The binder covered a largely hydrophobic surface on a domain of bacterial inducible lysine decarboxylase: one face of a helix, with charged residues along its edges and proline-containing loops beside it. Every structure and binding effect described here was inferred by computation, not observed.

The target sequence: MYLSDLTPAMKPSDAYAHIALRKTDRVEIDDLEGRITVGLVTPYPPGIPLLIPGEVFNRKIVDYLKFSREFNAQCPGFETDIHGLVEEVVGTEVRYFADCVRV

The starting minibinder, 90 residues long: SSLKKEIKEVLKLLVKAIKNRPGLSKKEKKKLIKKLKHLFKRLKKAVEDGDDEDEIMEIYLEILEIAKFSGNVKALRALHNLMFAIIFNN

The binder's third and fourth helices lay against the target's Tyr64, Phe67 and Phe71, with the fourth reaching Phe78 at one end and Leu50 and Ile61 at the other. Each mutant was built on the best design so far, the parent. Replacements were always in the binder, and the residues named as their contacts belong to the target.

Asp54Pro/Arg77Ile altered an aspartate that formed a salt bridge with the target's Arg59 and an arginine that rested on its Pro45. Modelling placed this mutant far below the parent. Neither new residue held a steady contact. Proline removed the charge pairing and may also have strained the third helix, though the two replacements could not be judged separately.

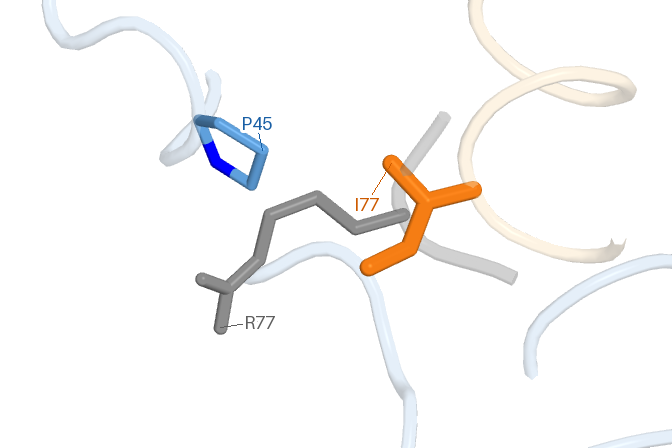
Arg77Ile near Pro45, with the old side chain gray, the new one orange and target residues blue, as in all close-ups. These views use one predicted model apiece and draw its polar contacts as dashes; the text goes by what most predictions agree on, which may be fewer bonds.

Arg77Gln changed that same arginine over Pro45 on its own. With it, the complex was predicted to be more stable, and this became the parent. Gln77 had no steady partner, but the binder's Met83 gained the target's Phe71, and the backbone of its Ile87 hydrogen-bonded to the target's Lys60. A smaller, neutral side chain may have let the helix settle better.

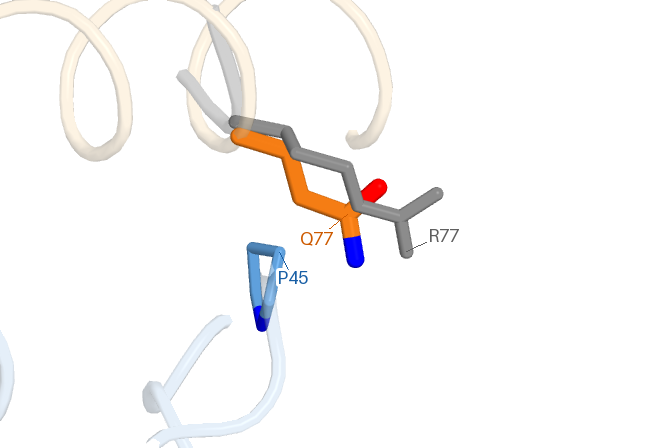
Arg77Gln beside the target's Pro45.

Leu79Ile/Met83Gly/Phe84Tyr changed residues touching Phe71, Phe67 and Phe71, and Leu50 and Tyr64, respectively. This sequence was expected to bind far more loosely, and no reliable pose emerged. Glycine removes a side chain and favors helices poorly, making it a plausible but unproven culprit.

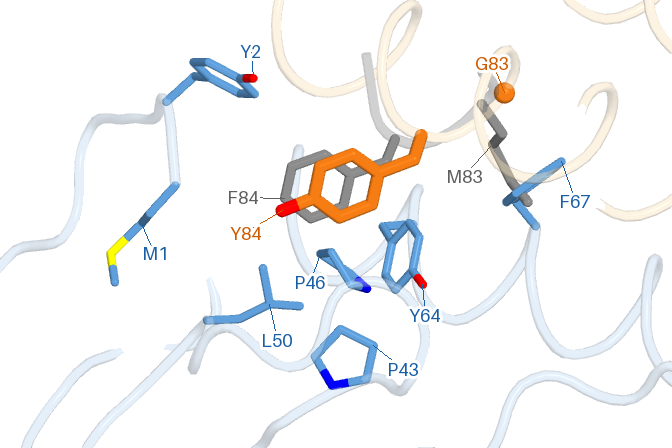
Phe84Tyr and Met83Gly with the target's Leu50, Tyr64 and Phe67.

In Leu61Tyr/Leu76Val/Ile87Met, the old leucines had touched Phe67 and Phe78, respectively, and the isoleucine Lys60, Tyr64 and Phe67. The computed verdict was a badly impaired binder. The pose shifted, and although Val76 reached both Phe71 and Phe78, Tyr61 and Met87 lost steady contact. The binder's Leu64 also left the target's Phe71 and Gln74, suggesting that both helices had been unseated.

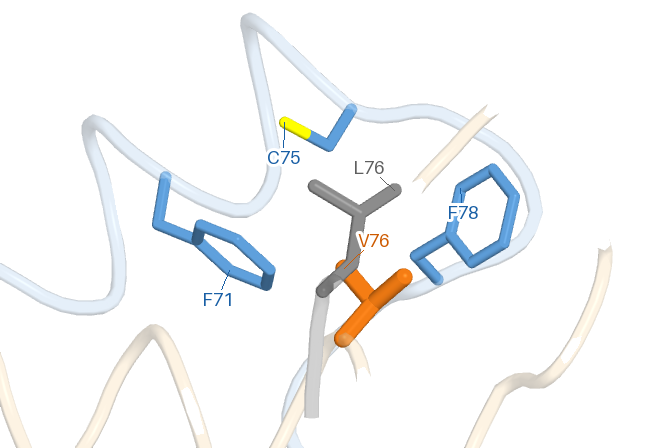
Leu76Val with the target's Phe71, Cys75 and Phe78.

Phe88Met replaced a ring that sat among the target's Leu50, Lys60, Ile61 and Tyr64. The prediction put it far below the parent, with no trustworthy pose. In this parent, a flexible chain apparently could not stand in for the broad, rigid ring.

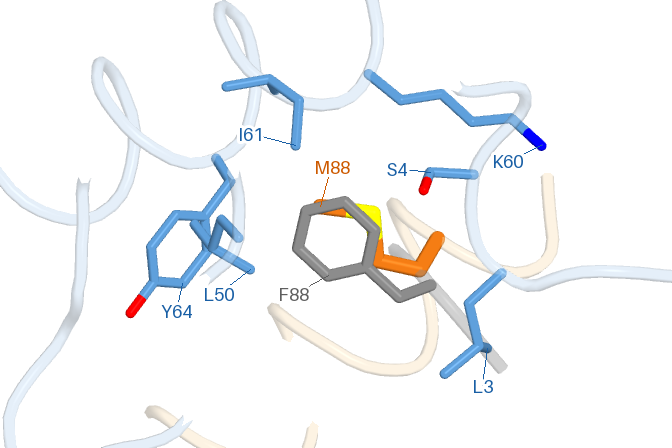
Phe88Met with the target's Leu50, Lys60, Ile61 and Tyr64.

Leu61Pro/Met83Val/Phe88Met combined that replacement with changes to a leucine on Phe67 and a methionine on Phe67 and Phe71. The complex was expected to be much less stable. Pro61 made no steady contact, Val83 kept only Phe67, and Met88 merely grazed Ile48, Pro49 and Leu50. Phe88Met had been damaging alone, and a proline within a helix probably did not help.

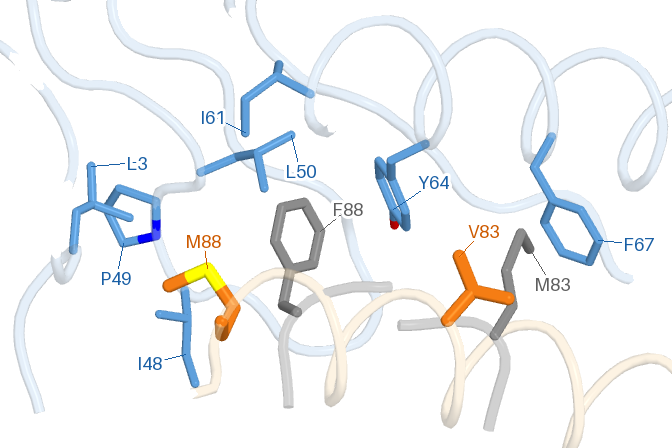
Phe88Met and Met83Val with the target's Ile48, Pro49, Leu50 and Phe67.

Glu53Val/Leu61Lys/Val73Leu changed a glutamate near the like-charged Asp63, the leucine on Phe67 and a valine on Phe78. Predicted binding was about as tight as before, so the parent stayed. Val53 lay against Asp63 and Phe67, Lys61 moved to Glu70, and Leu73 kept Phe78. Relief of charge repulsion may have been offset as the binder's Leu79 and Met83 left the target's Phe71.

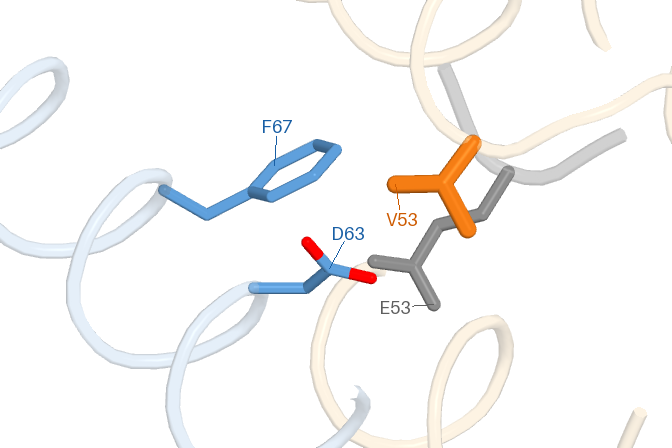
Glu53Val near the target's Asp63 and Phe67, with the old binder laid onto the new pose.

Phe84Leu alone exchanged the ring that lay against Leu50 and Tyr64. The model judged this a much poorer binder. Leu84 kept Tyr64 and touched Tyr2 but lost Leu50, while the binder's Leu79 and Met83 again left the target's Phe71. With these particular neighbors, the smaller side chain seemed unable to preserve the helix's packing.

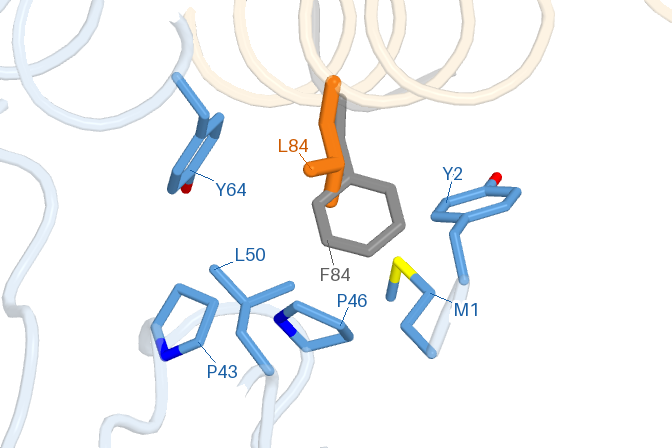
Phe84Leu with the target's Tyr2, Leu50 and Tyr64.

Val73Lys/His80Leu altered the valine on Phe78 and a histidine that touched Tyr64, Phe71 and Thr80 and hydrogen-bonded to Ser68 and Thr80. The calculation placed it above the parent, and both replacements were carried forward. Lys73 still lay on Phe78, Leu80 contacted Pro45 and Phe71, and the binder's third helix gained contacts with the target's Asp63, Phe67 and Glu70. Burying leucine costs less desolvation than burying histidine, which may have outweighed the lost hydrogen bonds, although neither replacement was tested alone.

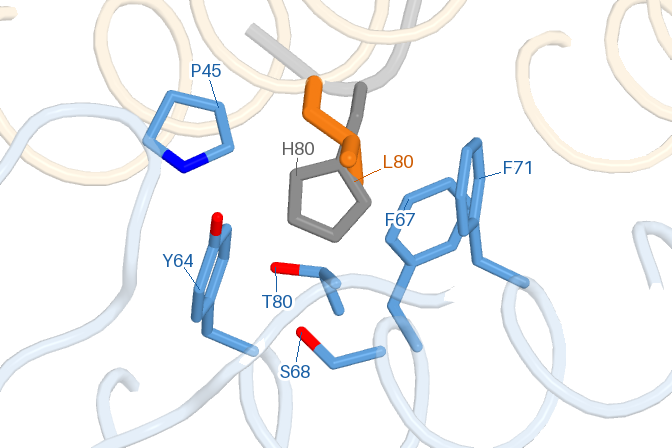
His80Leu with the target's Pro45, Ser68, Phe71 and Thr80.

Phe88Glu put an acid in place of the ring contacting Leu50, Lys60, Ile61 and Tyr64. The resulting complex was predicted to be less stable. Glu88 only brushed Met1, so the likely cost was the hydrophobic packing given up, with little gained in return.

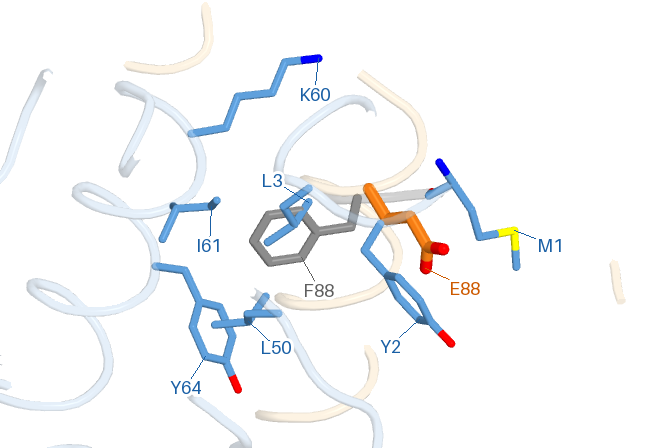
Phe88Glu with the target's Met1, Leu50, Ile61 and Tyr64.

Leu64Met/Lys68Glu changed a leucine spanning Phe67, Glu70, Phe71 and Gln74, and a lysine hydrogen-bonded to Gln74. This sequence was predicted to bind much more weakly and gave no dependable pose. Disturbed central packing could have been responsible, as could another negative charge on a helix whose Glu65 already lay near the target's Glu70.

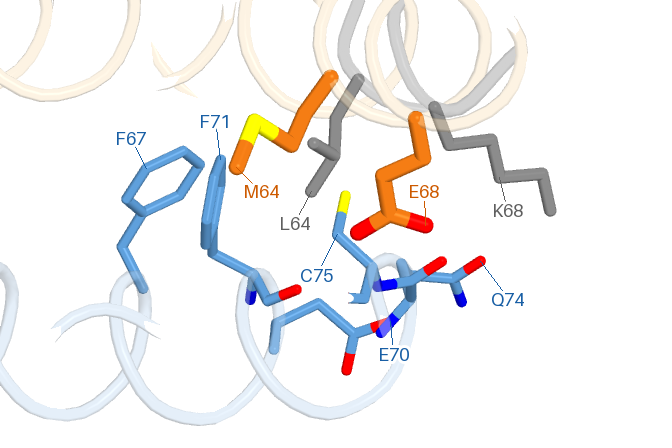
Leu64Met/Lys68Glu laid onto the earlier design's pose, with the target's Phe67, Glu70, Phe71 and Gln74.

In Glu53Arg/Leu80Phe/Phe84Val, the glutamate had lain by Lys60 and Asp63, the leucine on Pro45 and Phe71, and the phenylalanine on Pro43, Pro46, Ile48, Leu50 and Tyr64. The computed result was a severely impaired binder. Arg53 formed a salt bridge with Asp63 but approached the like-charged Arg59. Phe80 traded Pro45 for Tyr64, Ser68 and Thr80, and Val84 touched only Met1 and Tyr64. Shifting bulk along the helix seemed to have pulled it off the proline-rich stretch.

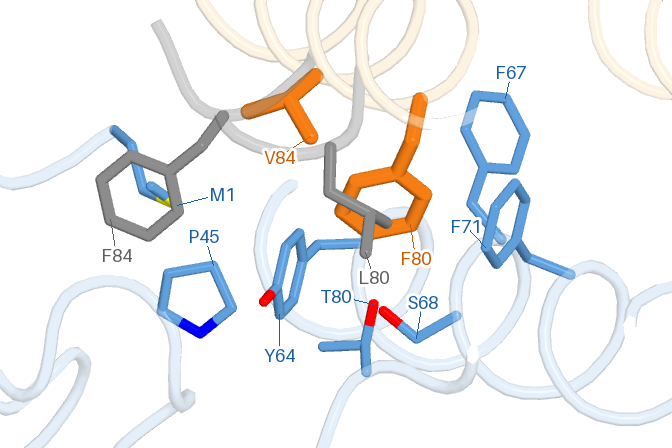
Leu80Phe and Phe84Val with the target's Met1, Pro45, Tyr64 and Phe71.

Leu80Arg changed only the leucine between Pro45 and Phe71. Modelling ranked it far beneath the parent. Arg80 kept both contacts and hydrogen-bonded to the backbone of Phe78 and Glu79, but the binder's Tyr60 and Leu64 lost the target's Phe67. The new bonds probably could not pay for a long, charged side chain in this hydrophobic site.

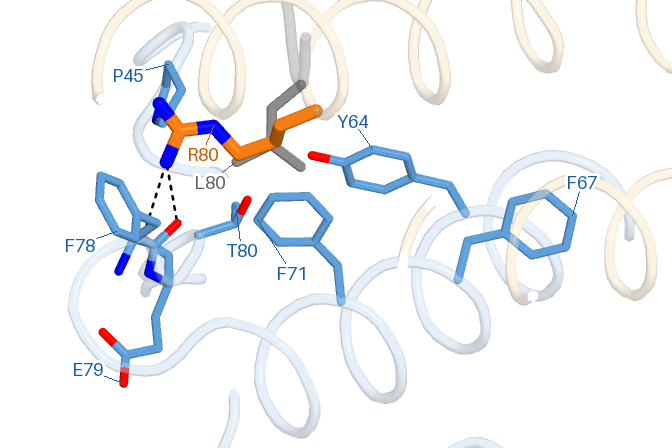
Leu80Arg with the target's Pro45, Phe71, Phe78 and Glu79.

Tyr60Leu/Met83Tyr/Phe84Leu altered a tyrosine on Phe67, a methionine on Tyr64 and Phe67, and the ring spanning Pro43, Pro46, Ile48, Leu50 and Tyr64. A more stable complex was predicted, and this mutant became the parent. Leu60 and Tyr83 kept their predecessors' partners, and Leu84 held Pro46, Leu50 and Tyr64. The binder's Leu79 gained the target's Phe67, and its Leu80 gained Tyr64. Since Phe84Leu alone had hurt an earlier parent, its effect apparently depended on its neighbors, perhaps including the new ring at 83.

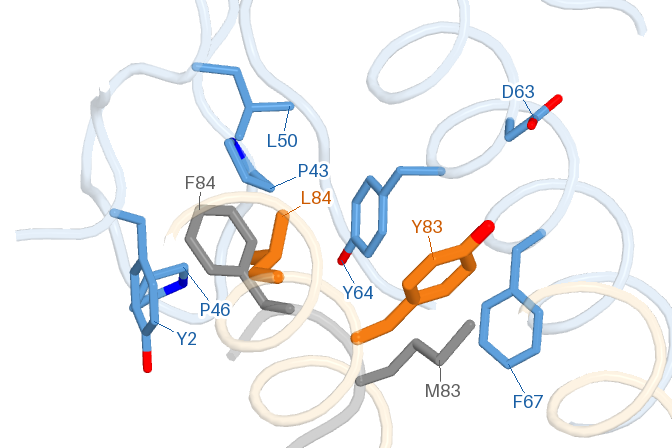
Phe84Leu and Met83Tyr with the target's Pro46, Leu50, Tyr64 and Phe67.

Phe88Arg replaced a ring that now touched Tyr2, Leu50 and Ile61, having left Lys60 and Tyr64. The sequence was expected to bind about as tightly as the parent, which was retained. Arg88 lay against Met1 and Leu3. The ring may have mattered less in this arrangement, or arginine's long aliphatic stem may have supplied substitute packing.

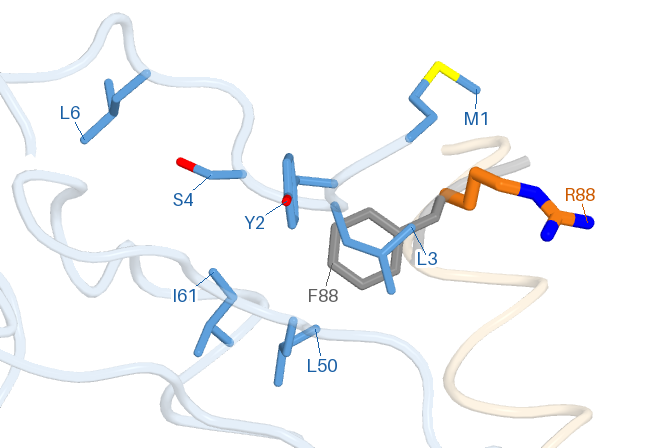
Phe88Arg with the target's Met1, Tyr2, Leu3, Leu50 and Ile61.

Leu60Tyr/Leu80Ile changed the leucine on Phe67 and the one now contacting Pro45, Tyr64, Phe67, Phe71 and Thr80. The predicted verdict was a far weaker binder. Tyr60 kept Phe67, whereas Ile80 touched Phe67, Ser68 and Phe71 but lost Pro45, Tyr64 and Thr80. Isoleucine's branch near the backbone may have fitted poorly, or the restored tyrosine may have crowded the binder's Tyr83.

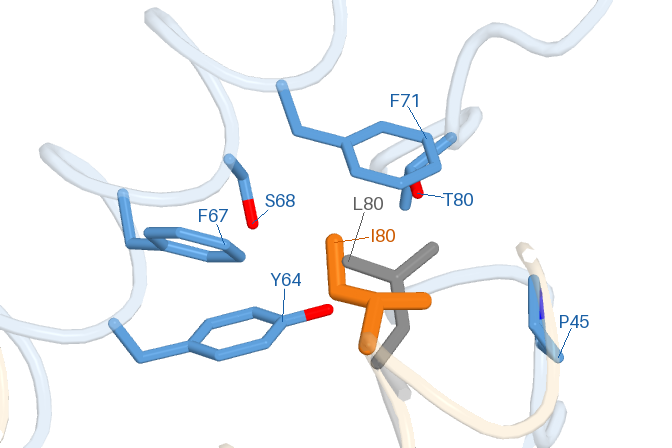
Leu80Ile with the target's Pro45, Phe67, Ser68 and Phe71.

Gly71Phe/Leu76Trp enlarged a loop glycine that just grazed Phe78 and a leucine set against Phe71, Cys75 and Phe78. The modelled complex was much less stable. The binder's new phenylalanine found no steady partner, Trp76 lost Phe78, and the binder's Lys68 lost its hydrogen bond to Gln74. There may have been too little room, or the loop may have needed glycine's flexibility.

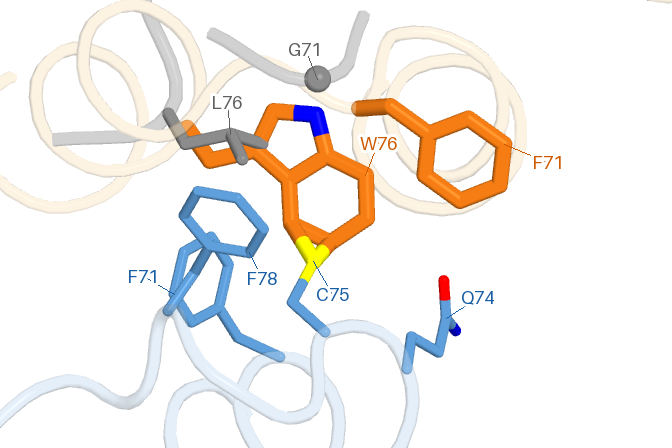
Leu76Trp and Gly71Phe with the target's Phe71, Gln74, Cys75 and Phe78.

Tyr83Met/Leu84Met replaced the tyrosine on Tyr64 and Phe67 and the leucine on Pro46, Leu50 and Tyr64. This sequence was predicted to bind more loosely. Met83 kept both partners, but Met84 lost Leu50. The flexible methionines perhaps packed less snugly, though the contacts changed too little to explain much.

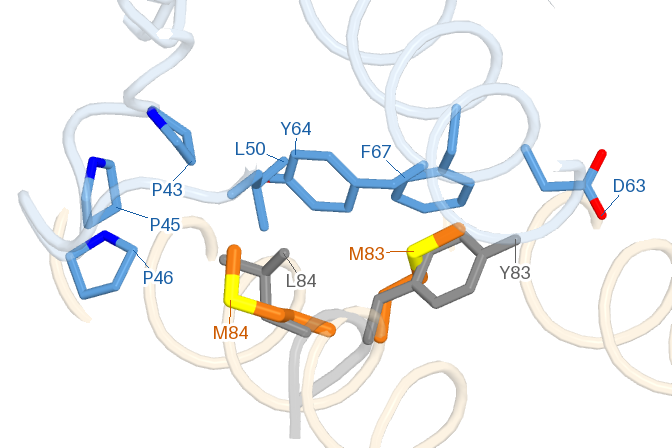
Leu84Met and Tyr83Met with the target's Pro46, Leu50, Tyr64 and Phe67.

Ile87Val trimmed the side chain lying on Lys60 and Tyr64. The model called this an impaired binder. Val87 kept Lys60 and made a backbone hydrogen bond to it, but no longer reached Tyr64. The binder's Leu80 also lost the target's Tyr64, and its Leu84 lost Leu50, so one missing methylene seemed to loosen packing along the helix.

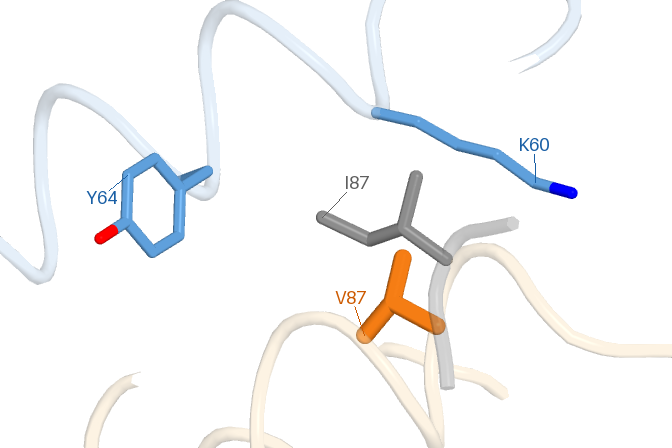
Ile87Val with the target's Lys60 and Tyr64.

The best design overall carried Tyr60Leu/Val73Lys/Arg77Gln/His80Leu/Met83Tyr/Phe84Leu. Its interface was modelled with confidence, and it was predicted to bind far better than the starting design.

Its sequence: SSLKKEIKEVLKLLVKAIKNRPGLSKKEKKKLIKKLKHLFKRLKKAVEDGDDEDEIMEILLEILEIAKFSGNKKALQALLNLYLAIIFNN

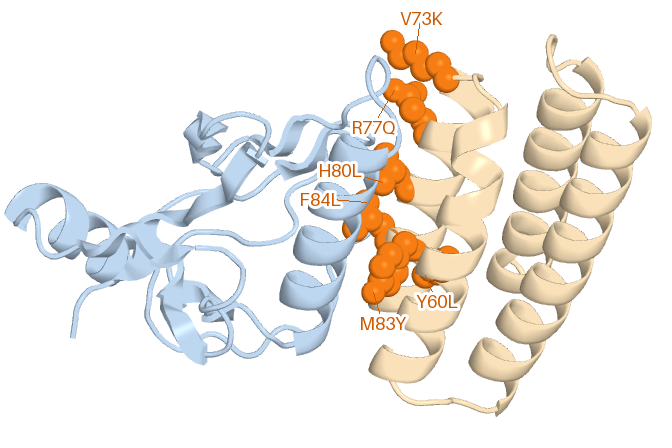
The whole final complex, with the target pale blue, the binder pale orange and side chains that differ from the start as orange spheres.

The predictions favored a closely fitted hydrophobic face over the target's Tyr64, Phe67 and Phe71. On the binder's third helix, Met57 and leucines at 60, 61 and 64 covered the target's Phe67. On the fourth, they favored leucine at 76 against the target's Phe71, Cys75 and Phe78, leucine at 80 between its Pro45 and the aromatic rings, and isoleucine at 87, long enough to reach its Tyr64. Binder positions 83 and 84 were best treated together, with tyrosine on the target's Tyr64 and Phe67 and leucine reaching its Leu50. Phenylalanine was the safest choice at 88, although arginine matched it in the best design.

Polar residues suited the rim, where the binder's Asp54 paired with the target's Arg59, its Lys68 bonded to the target's Gln74, and glutamine was preferred to arginine at 77. The predictions argued against arginine at 80, methionine or glutamate at 88, and valine at 87. Less certainly, because these came only in combinations, they also disfavored proline or glycine within the contacting helices and bulky rings at binder positions 71 and 76. Throughout, a new hydrogen bond or salt bridge did not make up for lost hydrophobic fit.